Shaping a nanobody against a YdhG-like protein

The target is an archaeal YdhG-like domain-containing protein: MAPQQNASPEMVDDYLARVTPRFRTALQQLRRTIKAAAPGAEEIISYKMPAFRDNGMLVYYGAFKDHCSFFIASAKVRRQFSAELKPFETGKGTLRFTPDRPLPSGLVTRIVKARVAENASRRHAK

The starting nanobody, numbered sequentially rather than by an antibody scheme, is: DVQLVESGGGLVQPGGSLRLSCAASESFFSDSMMAWYRQGPGEQRELVAVITFFGVTKYADSVKGRFTISRDNAKNMVYLLMSNLRPEDTAVYYCNRLFDDPWGQGTQVTVSS

Backbone model:
């Protein structure tokens, strides 16, 4: 089952407009990094947060009360980058960042490209 | 480390109700997307319900209107209230973070016709 709400960049714009300015800047930078890494990916709102989809879900991201979070829609890809993700990890599989300690753009790029490649090689059904 | 323990399964008549429970450590739930999955006999594991730490929920079409996922962050519990149960709901039910492995042992739900 793939979560599906809306497939529109404007809905992501609306989400980000409601985020506090401090977190919004960090999330907009993350969004640009993901877009550059996966230029053919579709932006959607899923689980009431921004997400990217390209032959299946790639990543989700959003603002929370005291931090931002990044979710990788693949346990395998998350494990592949576990050493580099460790400073951002809280509990298994939850990645937190803040404007003061953002996810490195190079790391995000490599994660997104790995998930794009994984989806393409598997030809997963939606 | 962190462990998820499912409980509350059992044998129930069609139309009956059960409440499944999932217990975990505090660090596990605080900002997780939690999910219930199920795997019926000879079937692939399927996603049943998701709840975010904000309380946003989503359900598989097959259970929408009959199942309710909820969480109690103070107790580090996630629940699945299942109502109007049908024989096709028979499965082992698993709790996990969305997009995570490995899996626990699950809890068996059997709806006898």
């Amino acid at each position: 089952m793939a979560p599906q709400q809306n497939a529109s960049p404007e809905m992501v714009d609306d989400y980000l407009a409601r985020v506090t300015p401090r977190f919004r800047t960090a999330l907009q930078q993350l969004r640009r990094t993901i877009k550059a890494a996966a230029p053919g990916a579709e932006e959607i709102i899923s689980y009431k947060m921004p997400a990217f989809r390209d032959n299946g879900m790639l990543v989700y991201y959003g603002a929370f009360k005291d931090h931002c979070s990044f979710f990788i829609a693949s346990a395998k890809v998350r494990r592949q980058f576990s050493a580099e993700l460790k400073p951002f990890e809280t509990g298994k599989g939850t990645l937190r960042f803040t404007p003061d300690r953002p996810l490195p753009s190079g790391l995000v790029t490599r994660i997104v490209k790995a998930r794009v490649a994984e989806n393409a090689s598997r030809r997963h059904a939606k | 480390d962190v462990q998820l323990v499912e409980s509350g399964g059992g044998l129930v008549q069609p139309g009956g109700s059960l409440r499944l429970s999932c217990a975990a450590s505090e660090s596990f739930f605080s900002d997780s997307m939690m999910a219930w999955y199920r795997q019926g006999p000879g079937e692939q594991r399927e996603l049943v319900a998701v709840i975010t730490f904000f309380g946003v929920t989503k359900y598989a079409d097959s259970v929408k209107g009959r199942f309710t996922i909820s969480r109690d962050n103070a107790k580090n519990m996630v629940y699945l209230l299942m109502s109007n149960l049908r024989p096709e709901d028979t499965a082992v039910y698993y709790c996990n973070r969305l997009f995570d492995d490995p899996w626990g042992q699950g809890t068996q739900v059997t709806v006898s016709s």

Nothing here was measured in a lab; the structures and outcomes are all computer predictions.

Suppose the binder receives Pro102→Gln, at a CDR3 position with no lasting target contact. What happens to binding? It is predicted to improve, and this candidate becomes the running best. Gln102 only grazes target Arg79, but binder Phe99 gains a backbone hydrogen bond to target Ala75, while binder Asp100 loses its salt bridge to target Arg78. Removing the rigid proline may let the loop settle better.

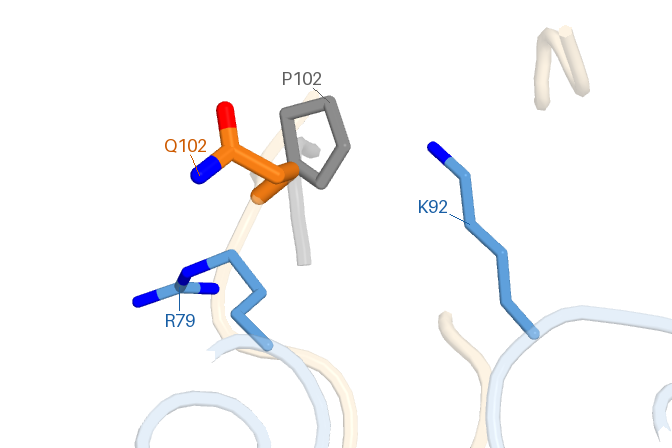
Pro102→Gln near target Arg79 and Lys92, with the old side chain gray, the new one orange and target residues blue. Here and below, any dashes link polar atoms that lie close in one sampled model; a bond that most other predictions lack is treated as absent in the text.

Binder Asp31, in CDR1, forms a salt bridge with target Arg96 and hydrogen bonds with Thr90 and Thr94. Does Asp31→Gly gain or lose affinity? The prediction is a large loss, with no reliable binding pose. Glycine has no side chain to pair with the arginine, so an anchor is probably gone.

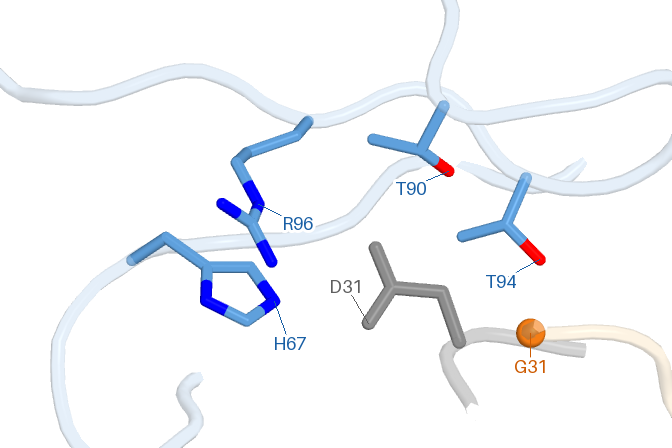
Asp31→Gly with target His67, Thr90, Thr94 and Arg96.

Which way does affinity move with Thr52→Leu, where the CDR2 threonine rests against target Tyr47? Downward, in the prediction. Leucine scarcely reaches the tyrosine, suggesting that the compact threonine fits here better than a longer, greasier side chain.

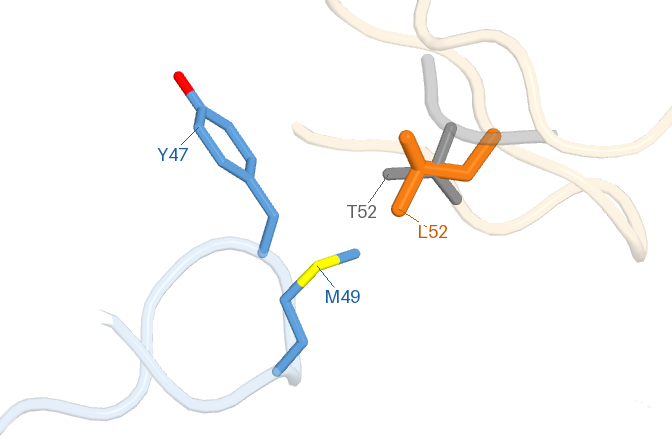
Thr52→Leu with target Tyr47 and Met49.

In CDR3, binder Asp101 lies against target Ala75 and forms a salt bridge with Arg79. Would Asp101→Ser outcompete the running best? No, it is expected to lose badly, and no dependable pose emerges. Serine is polar but short and neutral, probably a poor substitute for the charge pair.

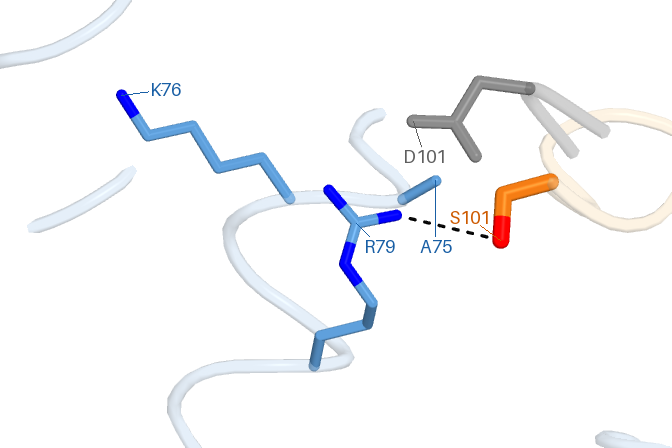
Asp101→Ser with target Ala75, Lys76 and Arg79.

Suppose Phe54→Val is introduced in CDR2, where the ring contacts target Phe64. What follows? Predicted binding hardly changes, and the running best stays. Valine still meets Phe64, though binder Met33 loses touch with target Met49. A smaller hydrophobic group seems enough to maintain this contact.

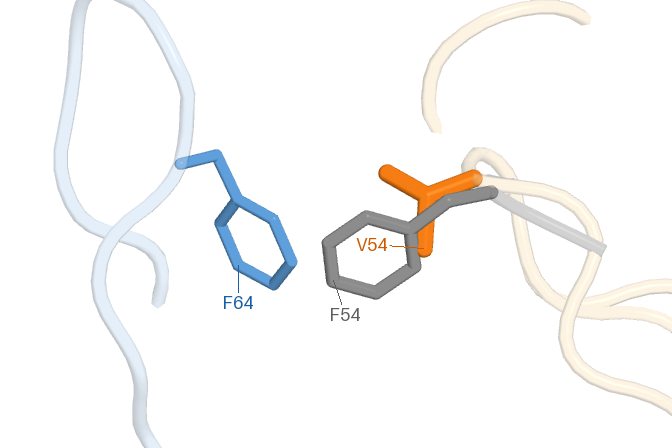
Phe54→Val beside target Phe64.

Binder Leu98, in CDR3, leans on target Tyr47. Is Leu98→Ile a gain or a loss? Computed affinity falls. Isoleucine only brushes the tyrosine, and binder Met33 and Phe53 lose hydrophobic contacts, although CDR1 picks up new hydrogen bonds. Branching closer to the backbone probably gives the wrong shape for this spot.

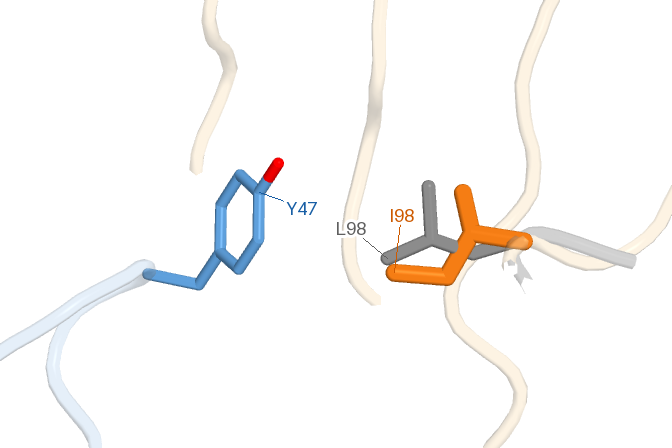
Leu98→Ile beside target Tyr47.

In CDR2, binder Phe53 contacts target Phe64 and Phe71, while binder Lys58 contacts target Tyr47. Where does Phe53→Gly/Lys58→Asn take affinity? The prediction moves upward, and both replacements enter the running best. Gly53 makes no lasting contact, Asn58 touches target Pro3 and Tyr47, and binder Met33 reaches target Tyr60. Losing a bulky ring may let the surfaces reseat, but this candidate cannot separate the two effects.

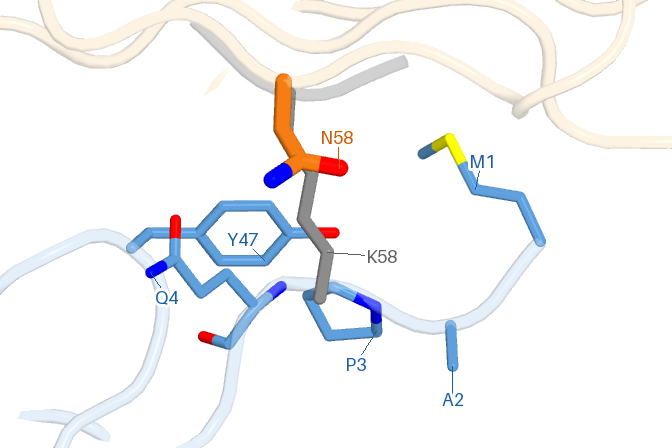
Lys58→Asn with target Met1 through Gln4 and Tyr47.

Binder Asp31 now touches target Phe64 and Thr94, hydrogen-bonds to His67 and still pairs with Arg96. Could Asp31→Val beat the running best? No, it is predicted to bind far more weakly. Valine makes only a backbone hydrogen bond to target Thr94. Taken with the glycine result, this suggests the site needs the carboxylate, and bulk alone will not do.

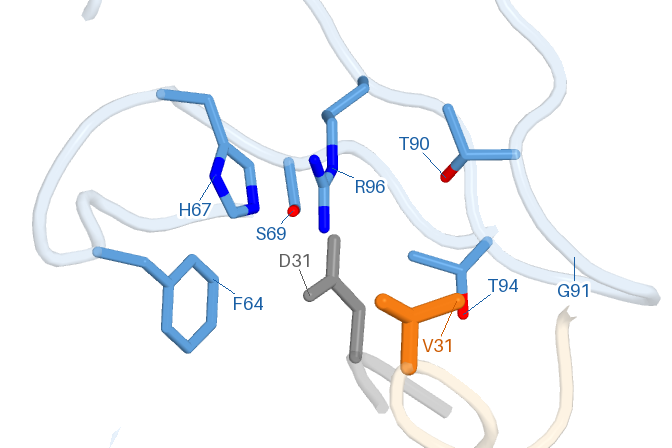
Asp31→Val with target Phe64, His67, Thr94 and Arg96.

What if Asp101→Trp replaces the binder residue that touches target Ala75 and pairs with Arg79? Binding is expected to weaken. Tryptophan lies against target Arg78 and Arg79, but the salt bridge is gone. This broad contact may explain why it suffers less than serine did, without making up for the missing charge.

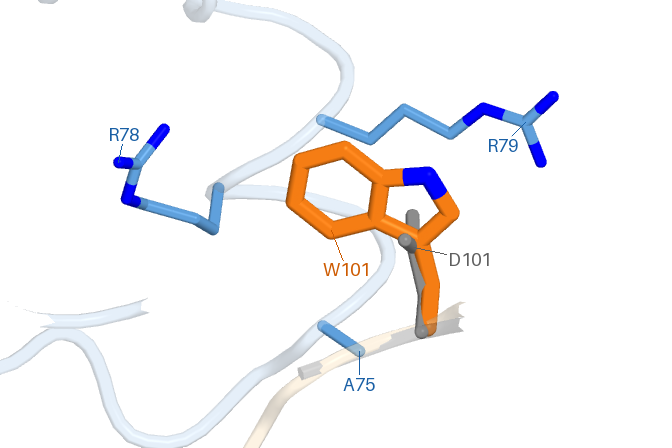
Asp101→Trp with target Ala75, Arg78 and Arg79, the old binder overlaid on the new pose.

Binder Phe99, in CDR3, nestles against target Tyr60 and Ala73. Does Phe99→Ile raise or lower affinity? It lowers it sharply in the prediction, leaving no trustworthy pose. Isoleucine is also hydrophobic, so the size and flat shape of the ring probably matter.

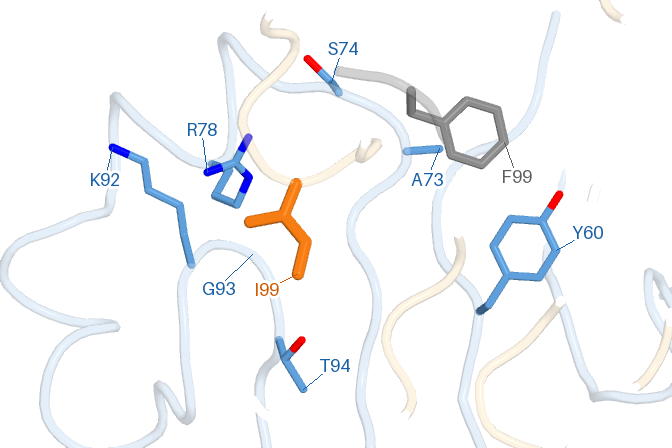
Phe99→Ile near target Tyr60 and Ala73, the variant overlaid on the earlier pose.

Which direction does affinity take with Phe99→Thr, at that same contact with target Tyr60 and Ala73? Steeply downward, by prediction, and the pose is again uncertain. Small, polar threonine presumably cannot fill the ring's place either.

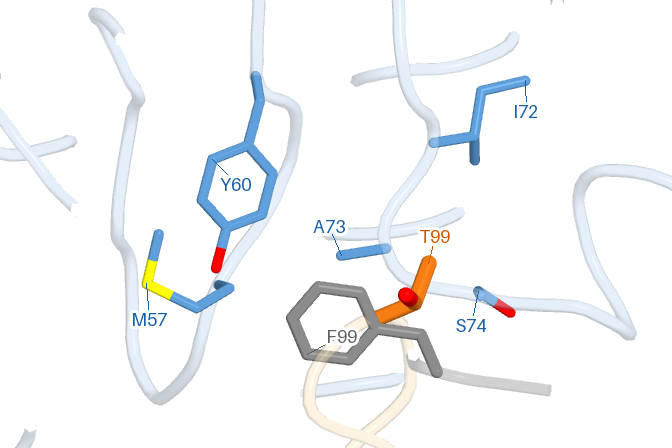
Phe99→Thr near target Tyr60, Ile72 and Ala73.

In CDR3, binder Arg97 touches target Lys92 and hydrogen-bonds to its backbone, with the like-charged target Arg78 nearby; binder Asp101 still pairs with target Arg79. Would Arg97→Gln/Asp101→Gln outcompete the running best? No, it is predicted to lose. Gln97 keeps the backbone bond but not the packing, and Gln101 trades the salt bridge for a hydrogen bond. The lost charge pair fits earlier results, though neither replacement is isolated here.

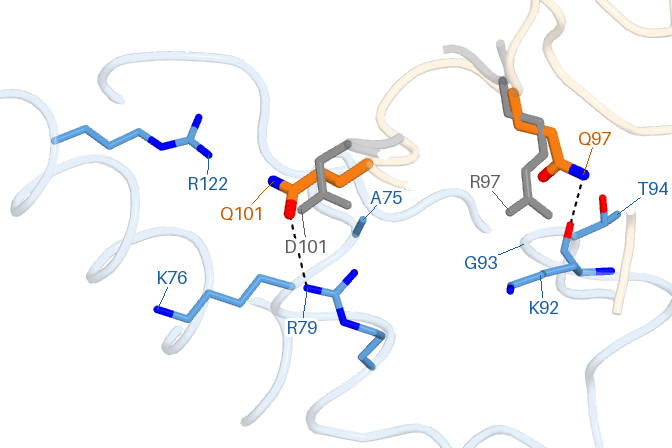
Arg97→Gln/Asp101→Gln with target Ala75, Arg79 and Lys92.

Suppose instead that Arg97→Trp alone replaces the arginine lying between target Lys92 and Arg78. How does binding respond? It is predicted to improve, giving a new running best. Trp97 rests on Lys92 without the backbone bond, and binder Asp100 gains a salt bridge to that lysine. The ring probably suits the lysine's hydrocarbon stem while removing a positive charge from a positive patch.

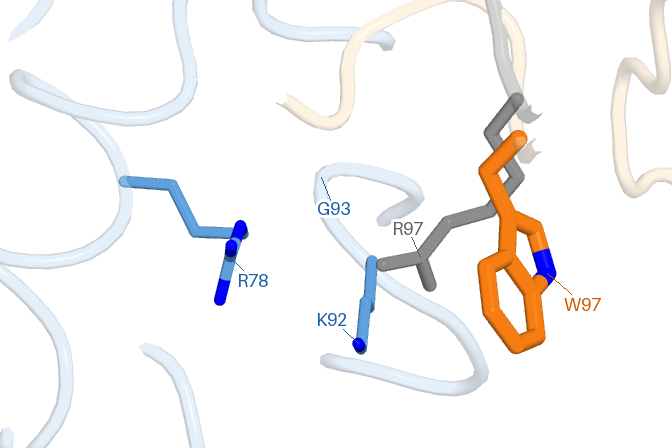
Arg97→Trp with target Arg78, Lys92 and Gly93.

Does Asp101→Pro gain or lose affinity, given the binder aspartate's contacts with target Ala75 and Arg79? A large loss is predicted. Proline still touches Ala75, but the salt bridge disappears, as does the backbone hydrogen bond from binder Phe99 to target Ala75. Proline likely distorts the loop as well as removing the charge.

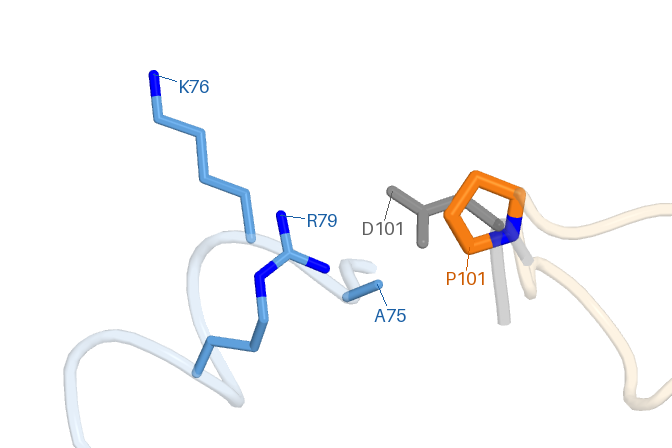
Asp101→Pro with target Ala75, Lys76 and Arg79.

Which way does affinity go with Phe54→Trp, at the binder's contact with target Phe64? Upward, in the prediction, and the replacement is kept. Trp54 spans target Met49, Phe64 and Phe71 and hydrogen-bonds to the backbone of Tyr47. Since valine did about as well as phenylalanine, the gain plausibly comes from tryptophan's wider reach and its ring NH.

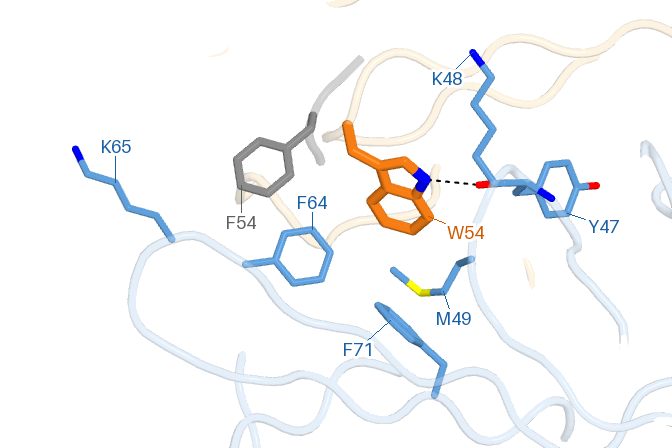
Phe54→Trp with target Tyr47, Met49, Phe64 and Phe71.

Binder Asn58 now touches target Met1 and hydrogen-bonds to the backbone of Ala2. Would Asn58→Lys outcompete the running best? They look evenly matched in the prediction, so asparagine stays. Lysine gives up the hydrogen bond but contacts target Met1, Gln4 and Tyr47. This hints that Phe53→Gly drove the earlier joint gain, although the binder has changed since.

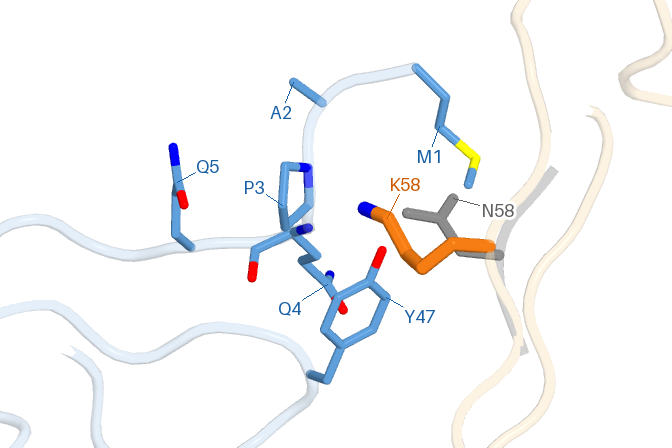
Asn58→Lys with target Met1, Ala2, Gln4 and Tyr47.

Binder Ser32, in CDR1, just grazes target Thr94, while binder Asn58 meets target Met1 and Ala2. What would Ser32→Leu/Asn58→Thr do? Predicted binding weakens. Leu32 touches target Gly91 and Thr58 touches target Tyr47, but binder Phe29 and Asp31 lose their contacts with target Thr90 and Ser69, respectively. Leucine may displace CDR1, though either replacement could be responsible.

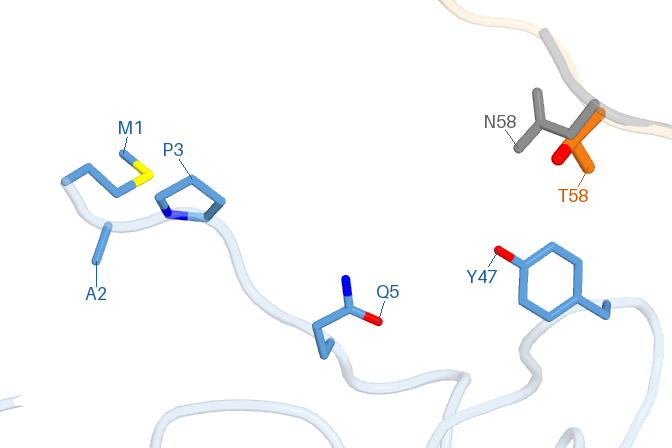
Asn58→Thr with target Met1, Ala2, Pro3 and Tyr47.

The best design overall carries Phe53→Gly/Phe54→Trp/Lys58→Asn/Arg97→Trp/Pro102→Gln. It has a confidently modelled interface and is predicted to bind far better than the start.

Its sequence is: DVQLVESGGGLVQPGGSLRLSCAASESFFSDSMMAWYRQGPGEQRELVAVITGWGVTNYADSVKGRFTISRDNAKNMVYLLMSNLRPEDTAVYYCNWLFDDQWGQGTQVTVSS

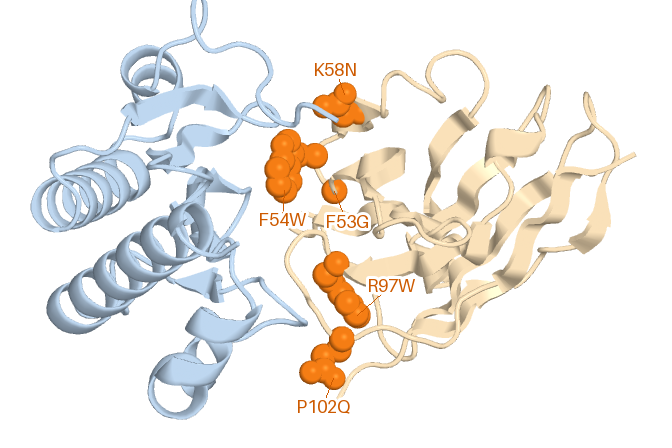
The final complex, with the target pale blue, the binder pale orange and side chains that differ from the start as orange spheres.

Against this target, the predictions favor acidic side chains facing its arginines: binder Asp31 opposite target Arg96, and binder Asp101 opposite target Arg79. They also favor large rings in particular places, with binder Phe99 against target Tyr60 and Ala73, Trp54 across target Met49, Phe64 and Phe71, and Trp97 on target Lys92. Around target Tyr47 shape seems to count, and binder Thr52 and Leu98 are preferred to the alternatives tried.

Elsewhere in the binder, glutamine is favored over proline at 102, position 53 can do without a side chain, and 58 accepts asparagine or lysine. The predictions argue against removing the charge at 31 or 101, shrinking the ring at 99 or putting proline at 101, and they suggest keeping positive charge away from target Arg78 and Lys92.